An arginine in one of the target's helices offers a binder two things at once: a charged tip that can donate hydrogen bonds, and a long hydrocarbon stem to lean on. Around it lie threonines, tyrosines and acidic residues. This surface belongs to a site-specific integrase from Vibrio, possibly a single domain of it, and our binder is a nanobody.

The target: MTLLRQQLIDEMAVRRFSPKTHASYLRWVKELSTTYDLSPDLLTDQQISVYLRTLTTERSLSSSTCAQALNAILFFYRAVLNREF

The starting nanobody: EVQLVESGGGLVQAGGSLRLSCAASGSTFRRWAMRWYRQAPGKQRELVASILGQNYIEYVDSVKGRFTISRDNAENTLYLQMNSLKPEDTAVYYCWDRDGGNNFRFYWGQGTQVTVSS

A model of the two together, with the target as the first chain:
């Protein structure tokens, strides 16, 4: 978590993301990891997909909030882990 | 705030059954990520079963086929049906619940003791 967290910070800094985007992306990736009690690099594609689906089907979060979560998680896996799901 | 209260623990003979309950009170938060953990004396707390949303369920291998996690939305209660109990299932069992709102909060229960005699 600490190494992956720092890598996420570094990737956002290179791209000059706003402080609000930094905070949001860090919180969403931590929330994903905490949901399964696993480091995010250990999560399966199915686990990530289920998590994202439950944001709308179970938690009833707004479309803008779900988009923030999706963008954060996509960015993390692509930029930090070089992975698609 | 939210309080999680476990119940249903006790002393049971090997091969027996128990049903644990975890009631959530004092909140209007939406339950969506819920877990049972257990901690045996001298060991670290371990995940036993989880349910995400309505039906995405996972179990640790040692309890598969014997334990069933479920939820009752009307009663705002999480359950763990434990069948074919073994002495190694002896532990304090805890529920864990994650708020489904946009506040990133989670909660632990106080625990309920399960003791399985041989």
């Amino acid at each position: 978590m600490t190494l992956l967290r720092q890598q996420l910070i570094d990737e956002m800094a290179v791209r000059r993301f706003s402080p609000k985007t930094h905070a949001s992306y860090l919180r969403w990736v931590k929330e994903l990891s905490t949901t399964y009690d696993l480091s995010p690099d250990l999560l399966t594609d199915q686990q990530i997909s289920v998590y994202l689906r439950t944001l709308t089907t179970e938690r009833s979060l707004s479309s803008s909030t779900c988009a923030q979560a999706l963008n954060a998680i996509l960015f993390f896996y692509r930029a930090v882990l070089n992975r698609e799901f | 705030e939210v309080q999680l209260v476990e119940s249903g623990g006790g002393l049971v003979q090997a091969g027996g059954s128990l049903r644990l309950s975890c009631a959530a009170s004092g909140s209007t938060f939406r339950r969506w990520a819920m877990r049972w953990y257990r901690q045996a004396p001298g060991k670290q707390r371990e995940l036993v079963a989880s349910i995400l949303g309505q039906n995405y369920i996972e179990y640790v291998d040692s309890v598969k086929g014997r334990f069933t996690i479920s939820r009752d939305n009307a009663e705002n209660t999480l359950y763990l049906q434990m069948n074919s109990l073994k002495p190694e299932d002896t532990a304090v069992y805890y529920c864990w619940d994650r708020d489904g709102g946009n506040n990133f909060r989670f909660y632990w229960g106080q625990g309920t003791q399960v003791t399985v005699s041989s």

Every structure and binding effect here is predicted by computation, and none is measured. Residues are numbered sequentially along each chain, without an antibody numbering scheme.

At the start, the nanobody's CDR1 lays W32 against the target's T35, Y51, T54, E58 and that arginine, R59. CDR2 covers the target's Y36 and V50, while CDR3 reaches its E31 and R59. We mutate only the nanobody, comparing each variant with the template, the best design so far.

## T28I

We begin in CDR1 with T28I, which is expected to enhance affinity. Neither side chain keeps a steady contact with the target. Elsewhere, the binder's R35 loses a hydrogen bond and its R98 loses a salt bridge, so the contacts do not explain the gain. This variant becomes the template.

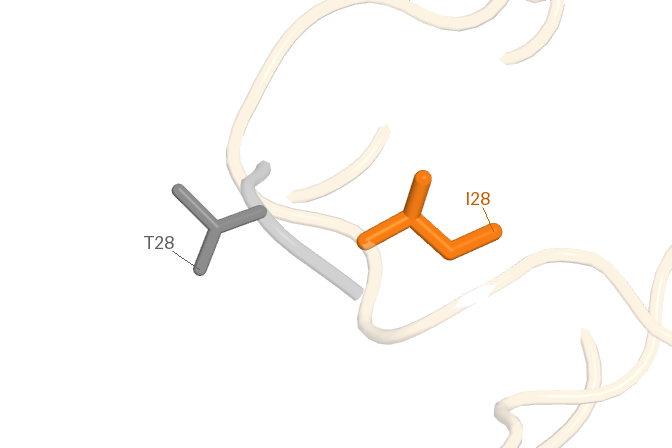
T28I, with no target residue near enough to draw; throughout the close-ups, old side chains are gray, new ones orange and target residues blue. Throughout, dashed lines are the polar contacts of just the one model drawn; the description keeps to bonds found in a majority of the models.

## Y56S

With Y56S in CDR2, computed binding goes down sharply. The tyrosine rests against the target's Y36, Q46, Q47 and V50, whereas the serine variant cannot be placed reliably. Serine keeps a hydroxyl, so the broad ring is probably what matters.

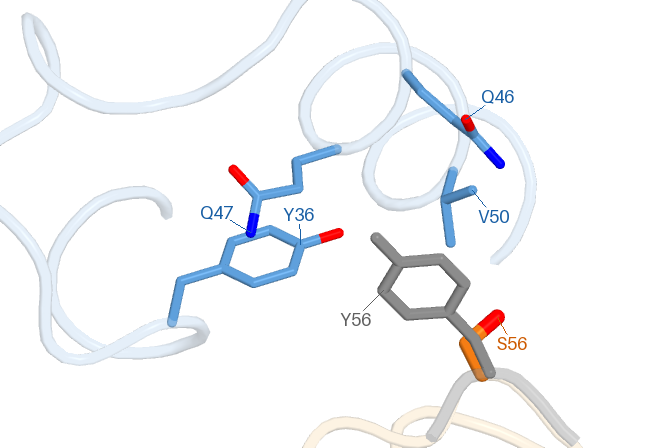
Y56S beside the target's Y36, Q46, Q47 and V50.

## L52I and Y56G

Pairing L52I with Y56G gives much lower predicted affinity. The binder's L52 normally nestles among the target's T35, Y36, V50 and T54, but now no dependable complex emerges. Losing the tyrosine ring could suffice, so we cannot judge isoleucine separately.

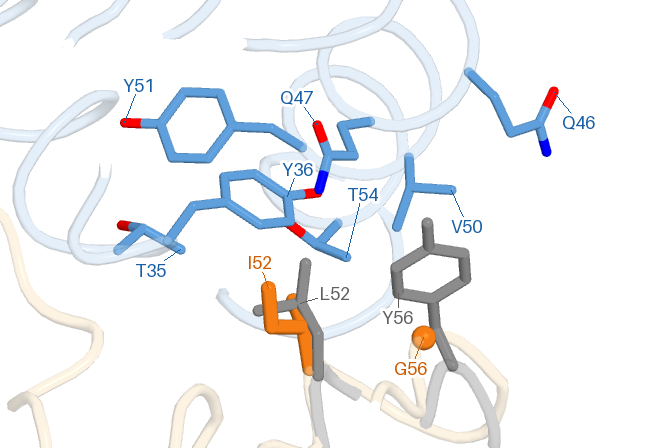
L52I and Y56G near the target's T35, Y36, Q47, V50 and T54.

## R98L

In CDR3, R98L leaves predicted affinity about the same. The arginine hydrogen-bonds to the target's T34, T35 and the backbone of E31; leucine simply lies against T35. The binder gains some packing elsewhere and loses some CDR2 contacts. Those arginine bonds seem dispensable, perhaps because water serves exposed polar groups just as well. We keep the template.

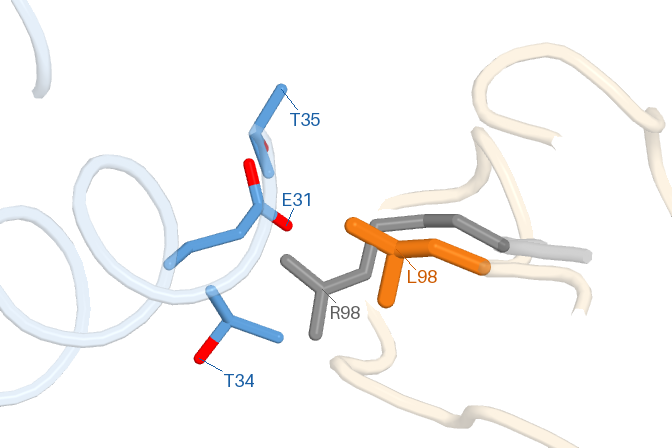
R98L with the target's E31, T34 and T35.

## Q54R

Back in CDR2, Q54R is expected to reduce affinity. Glutamine packs against the target's E58 and hydrogen-bonds to it, while arginine only grazes it, despite the opposite charge. Losing that close fit may outweigh the contacts recovered by the binder's R35 and R98. The template stays.

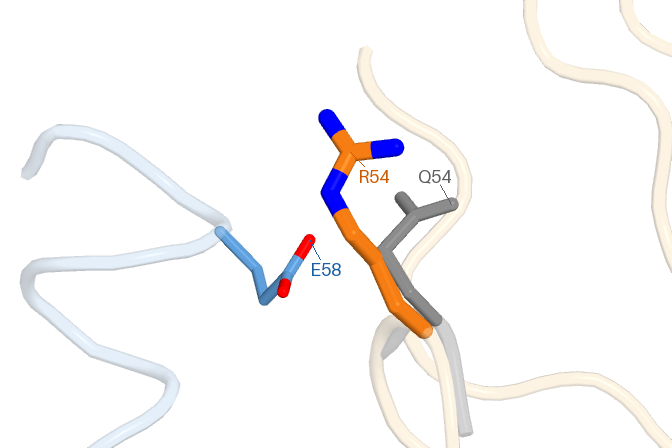
Q54R next to the target's E58.

## R98K, N102S and F104W

Combine R98K, N102S and F104W, all in CDR3, and computed binding goes down. Lysine trades arginine's hydrogen bonds for a salt bridge to the target's E31. Serine, like asparagine, has little contact, and tryptophan covers the same target residues as phenylalanine: R27, W28 and E31. We cannot single out a cause, and none of these mutations is kept.

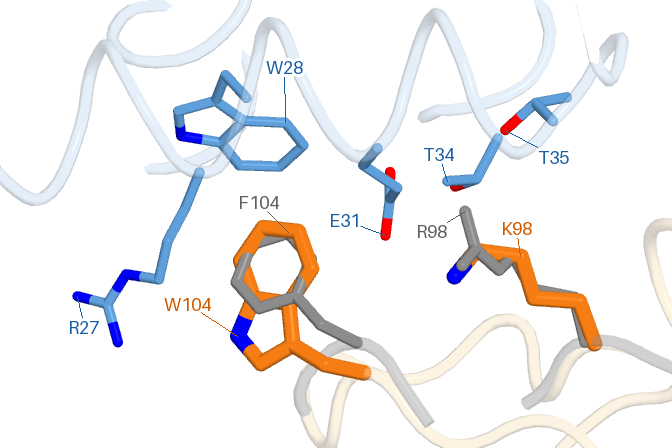
R98K and F104W with the target's R27, W28, E31, T34 and T35.

## G101S

G101S, also in CDR3, is expected to hurt binding badly. The glycine's backbone hydrogen-bonds to the target's R59; with serine, the binding pose becomes uncertain. Glycine allows backbone angles that other residues resist, and this loop may need them.

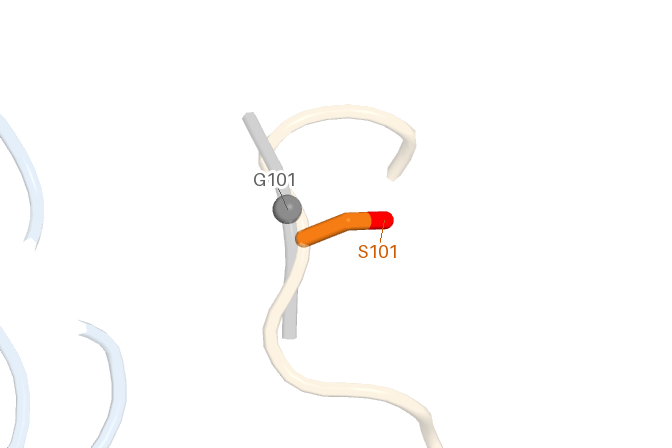
G101S, with no target residue within drawing range.

## G53M

For G53M in CDR2, predicted affinity is far lower. Glycine only brushes the target's E58, and the methionine variant has no convincing pose. A long side chain may crowd the helix or distort the loop.

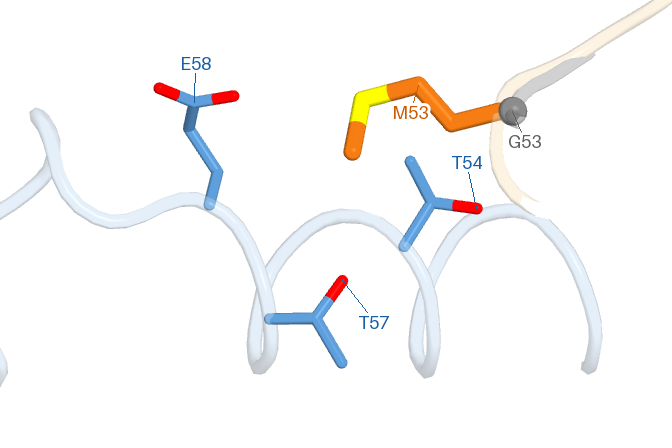
G53M near the target's T54, T57 and E58.

## W32Y and R98L

Next comes W32Y together with R98L, and computed binding goes up. Tyrosine gives up tryptophan's contacts with the target's E31 and Y51, keeps T35, T54, E58 and R59, and adds a hydrogen bond to T54. Leucine just skims the target's T35, and the binder's F104 now reaches T34. Since R98L alone is neutral on the same template, tyrosine is the likelier source of the gain. Both mutations enter the template.

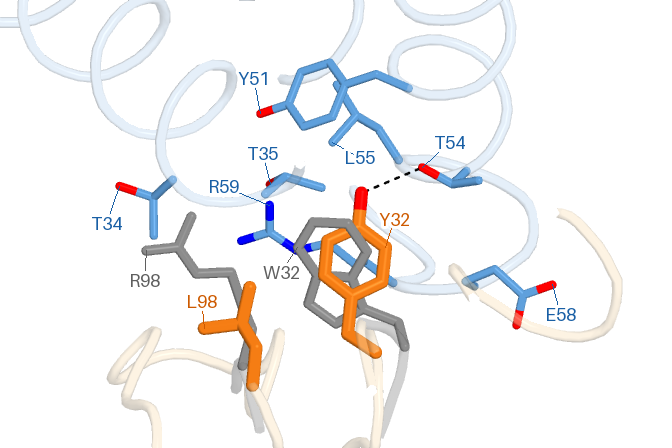
W32Y and R98L with the target's T34, T35, Y51, T54, E58 and R59.

## A33L

One position along in CDR1, A33L is expected to reduce affinity greatly. Alanine lightly touches the target's T35, but with leucine no reliable arrangement appears. There is probably too little room for a branched side chain.

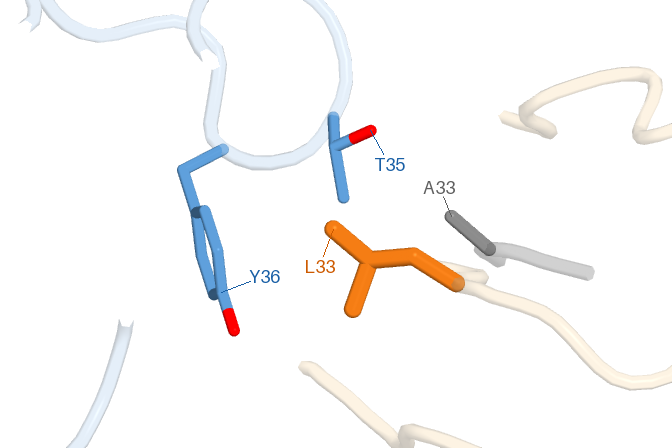
A33L beside the target's T35 and Y36.

## Y32N and G101H

Y32N with G101H sends computed binding steeply down. The variant has no trustworthy pose. It lacks both the ring spanning the target's T35, T54, E58 and R59 and the flexible glycine beside R59, and either loss could be responsible.

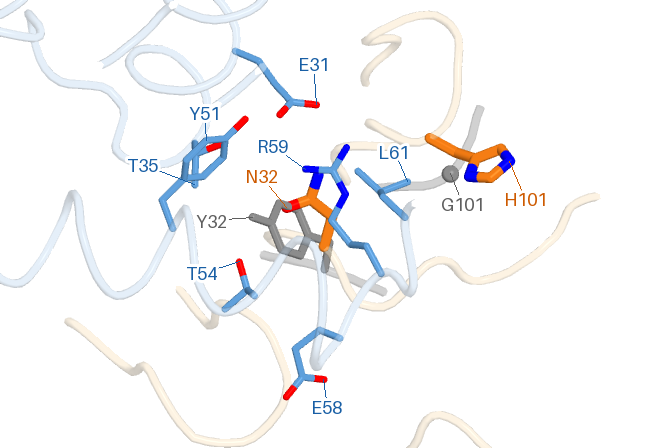
Y32N and G101H around the target's T35, T54, E58 and R59.

## R35Q

Predicted affinity is much lower with R35Q in CDR1. The binder's arginine hydrogen-bonds to the backbone of the target's T34 and T35 and lies against D37. Glutamine leaves the complex poorly defined. It can donate hydrogen bonds too, but may lack the reach and charge suited to backbone carbonyls beside an aspartate.

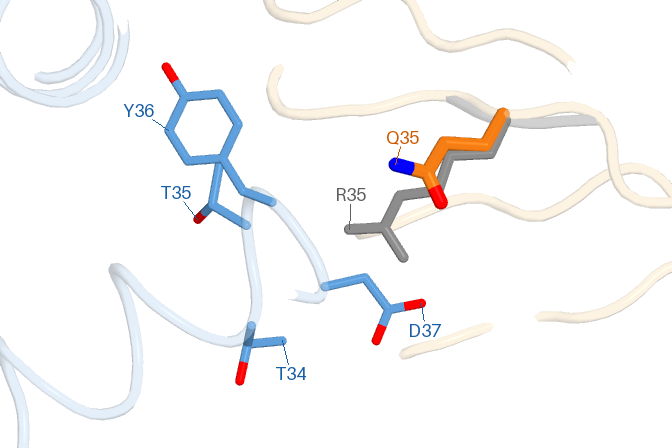
R35Q, overlaid on the template's pose, with the target's T34, T35, Y36 and D37.

## Q54Y and G100E

Together, Q54Y and G100E are expected to hurt binding severely. The original residues use their backbones to hydrogen-bond to the target's E58 and R59, respectively. Their replacements make only glancing contact, and the binder's R30, R35 and L52 also lose interactions. Glutamate forms no salt bridge with the target's R59, though we cannot divide the blame.

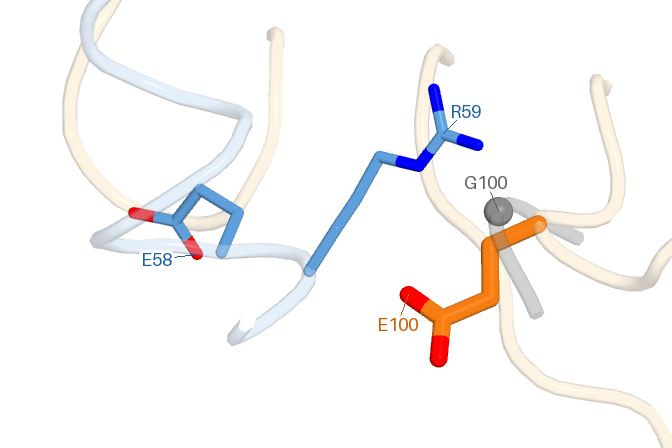
G100E near the target's E58 and R59.

## M34L, Q54R and F106Y

Now we combine M34L, Q54R and F106Y, and predicted affinity is higher. Binder position 34 has no steady target contact before or after. Arginine loses the backbone hydrogen bond to the target's E58, and the new tyrosine in CDR3 just reaches the target's T34. These contacts do not account for the gain. Q54R alone is unfavorable on an earlier template, so its companions or the changed background may compensate. All three are carried forward.

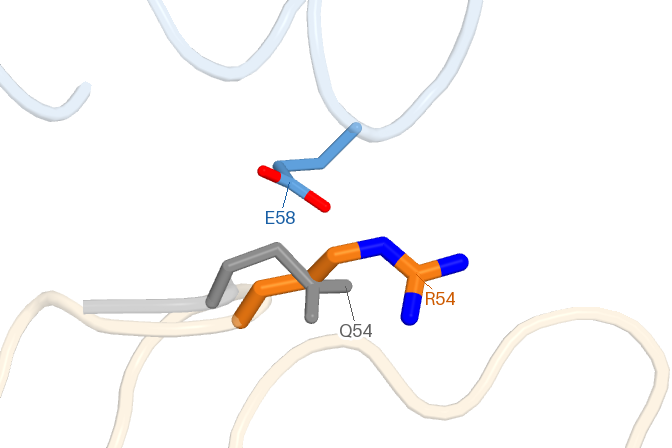
Q54R beside the target's E58.

## L98K

With L98K, computed binding goes down. Leucine hardly meets the target's T35, while lysine forms a salt bridge with its E31. But lysine also brings positive charge near the target's R59, and the binder's F104 loses its packing on T34 and R59. That disturbance may cost more than the salt bridge earns, so leucine stays.

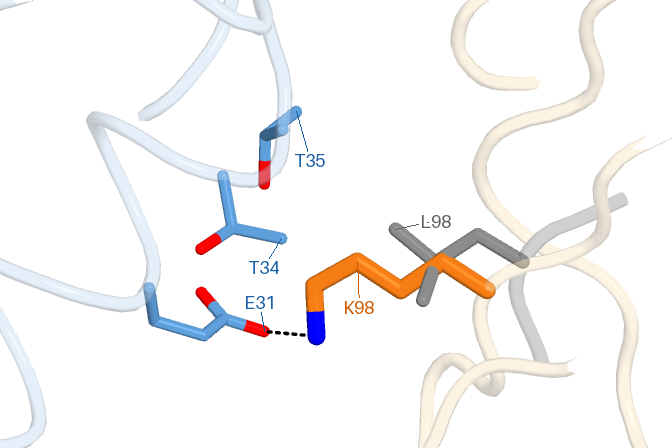
L98K with the target's E31, T34 and T35.

## N55D and N102D

N55D in CDR2 and N102D in CDR3 leave computed binding essentially unchanged. Neither position holds a steady target contact, with or without the charge, which fits the lack of effect. The template stands.

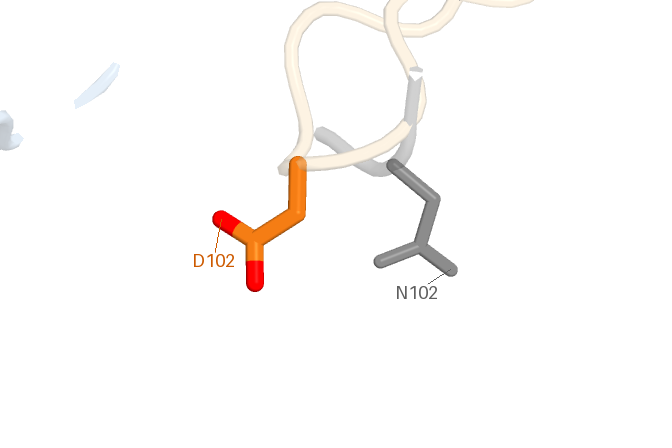
N102D, with no target residue close enough to appear.

## Y56G and E58R

Y56G combined with E58R is expected to reduce affinity drastically. In the template, the binder's Y56 covers the target's V50 and the binder's E58 hydrogen-bonds to the target's Q47. The variant finds no credible pose. Removing this ring again accompanies a large loss, so the charge reversal's own effect remains unknown.

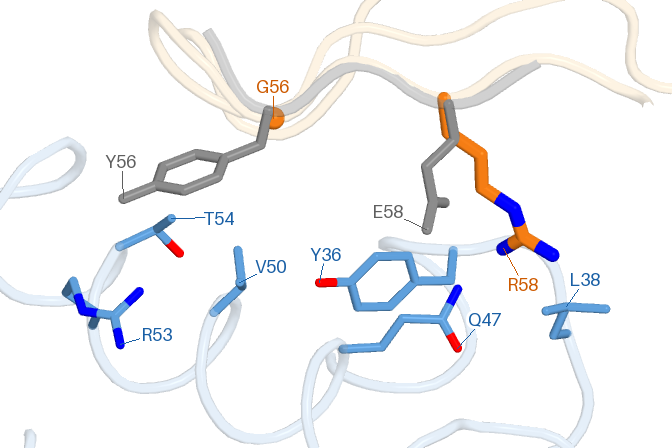
Y56G and E58R, overlaid on the template's pose, near the target's Y36, Q47, V50 and R53.

## Y32F, R54Y and F104W

For Y32F, R54Y and F104W together, predicted affinity is far lower. Lacking the hydroxyl, phenylalanine loses the hydrogen bond to the target's T54 and trades E58 and R59 for Y51 and L55. The new tyrosine has no steady contact, and tryptophan exchanges the target's T34 and R59 for L55. Leaving R59 uncovered may contribute, but no mutation is isolated.

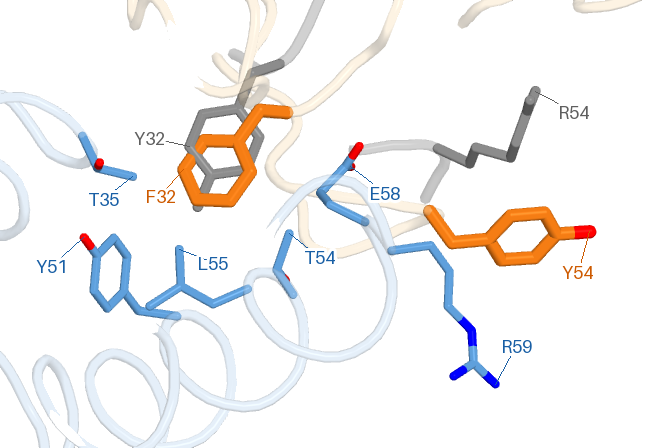
Y32F and R54Y with the target's T35, Y51, T54, L55, E58 and R59.

## R35H

R35H makes computed binding fall a long way. In place of arginine's hold on the target's T34, T35 and D37, we get an unresolved pose. Histidine is shorter and mostly uncharged, so it probably shares glutamine's shortcomings.

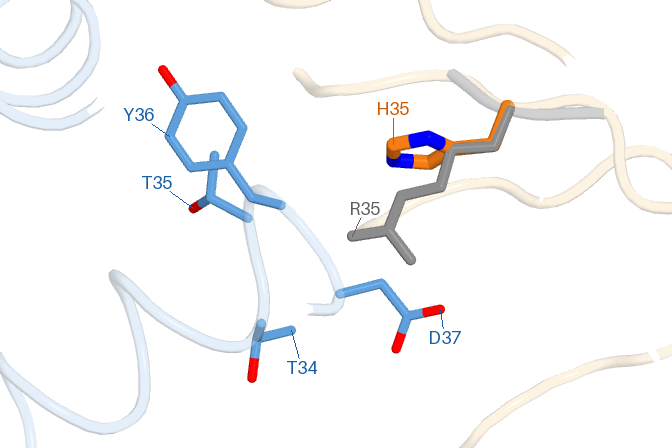
R35H, overlaid on the template's pose, with the target's T34, T35, Y36 and D37.

## What the target wants

The best design carries T28I, W32Y, M34L, Q54R, R98L and F106Y. Its predicted affinity is far higher than the starting nanobody's, although confidence in the modelled interface is only moderate.

Its sequence: EVQLVESGGGLVQAGGSLRLSCAASGSIFRRYALRWYRQAPGKQRELVASILGRNYIEYVDSVKGRFTISRDNAENTLYLQMNSLKPEDTAVYYCWDLDGGNNFRYYWGQGTQVTVSS

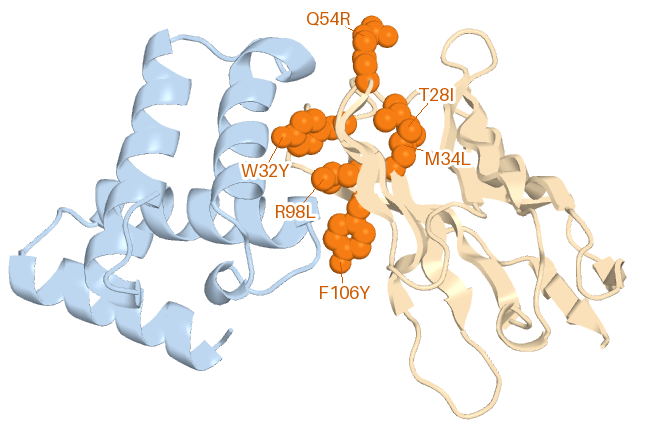
The final complex, with the target pale blue, the binder pale orange and side chains that differ from the start as orange spheres.

The predictions favor an aromatic ring at binder position 32, preferably tyrosine, which covers the target's T35, E58 and R59 while hydrogen-bonding to T54. They favor arginine at binder position 35, facing the target's T34, T35 and D37, and tyrosine at binder position 56, over the target's V50.

Around these, the model retains the binder's L52 against the target's Y36, F104 against E31, T34 and R59, and R30 and the G100 backbone against R59. The binder's Y37 and E58 hydrogen-bond to the target's D37 and Q47, respectively. None of these supporting residues is tested alone.

The predictions also favor staying small at the binder's A33, G53 and G101. They argue against shortening its R35, removing the ring of its Y56, or placing lysine at its position 98 for the sake of a salt bridge. On this surface, an opposite charge nearby seems to count for less than a side chain that fits.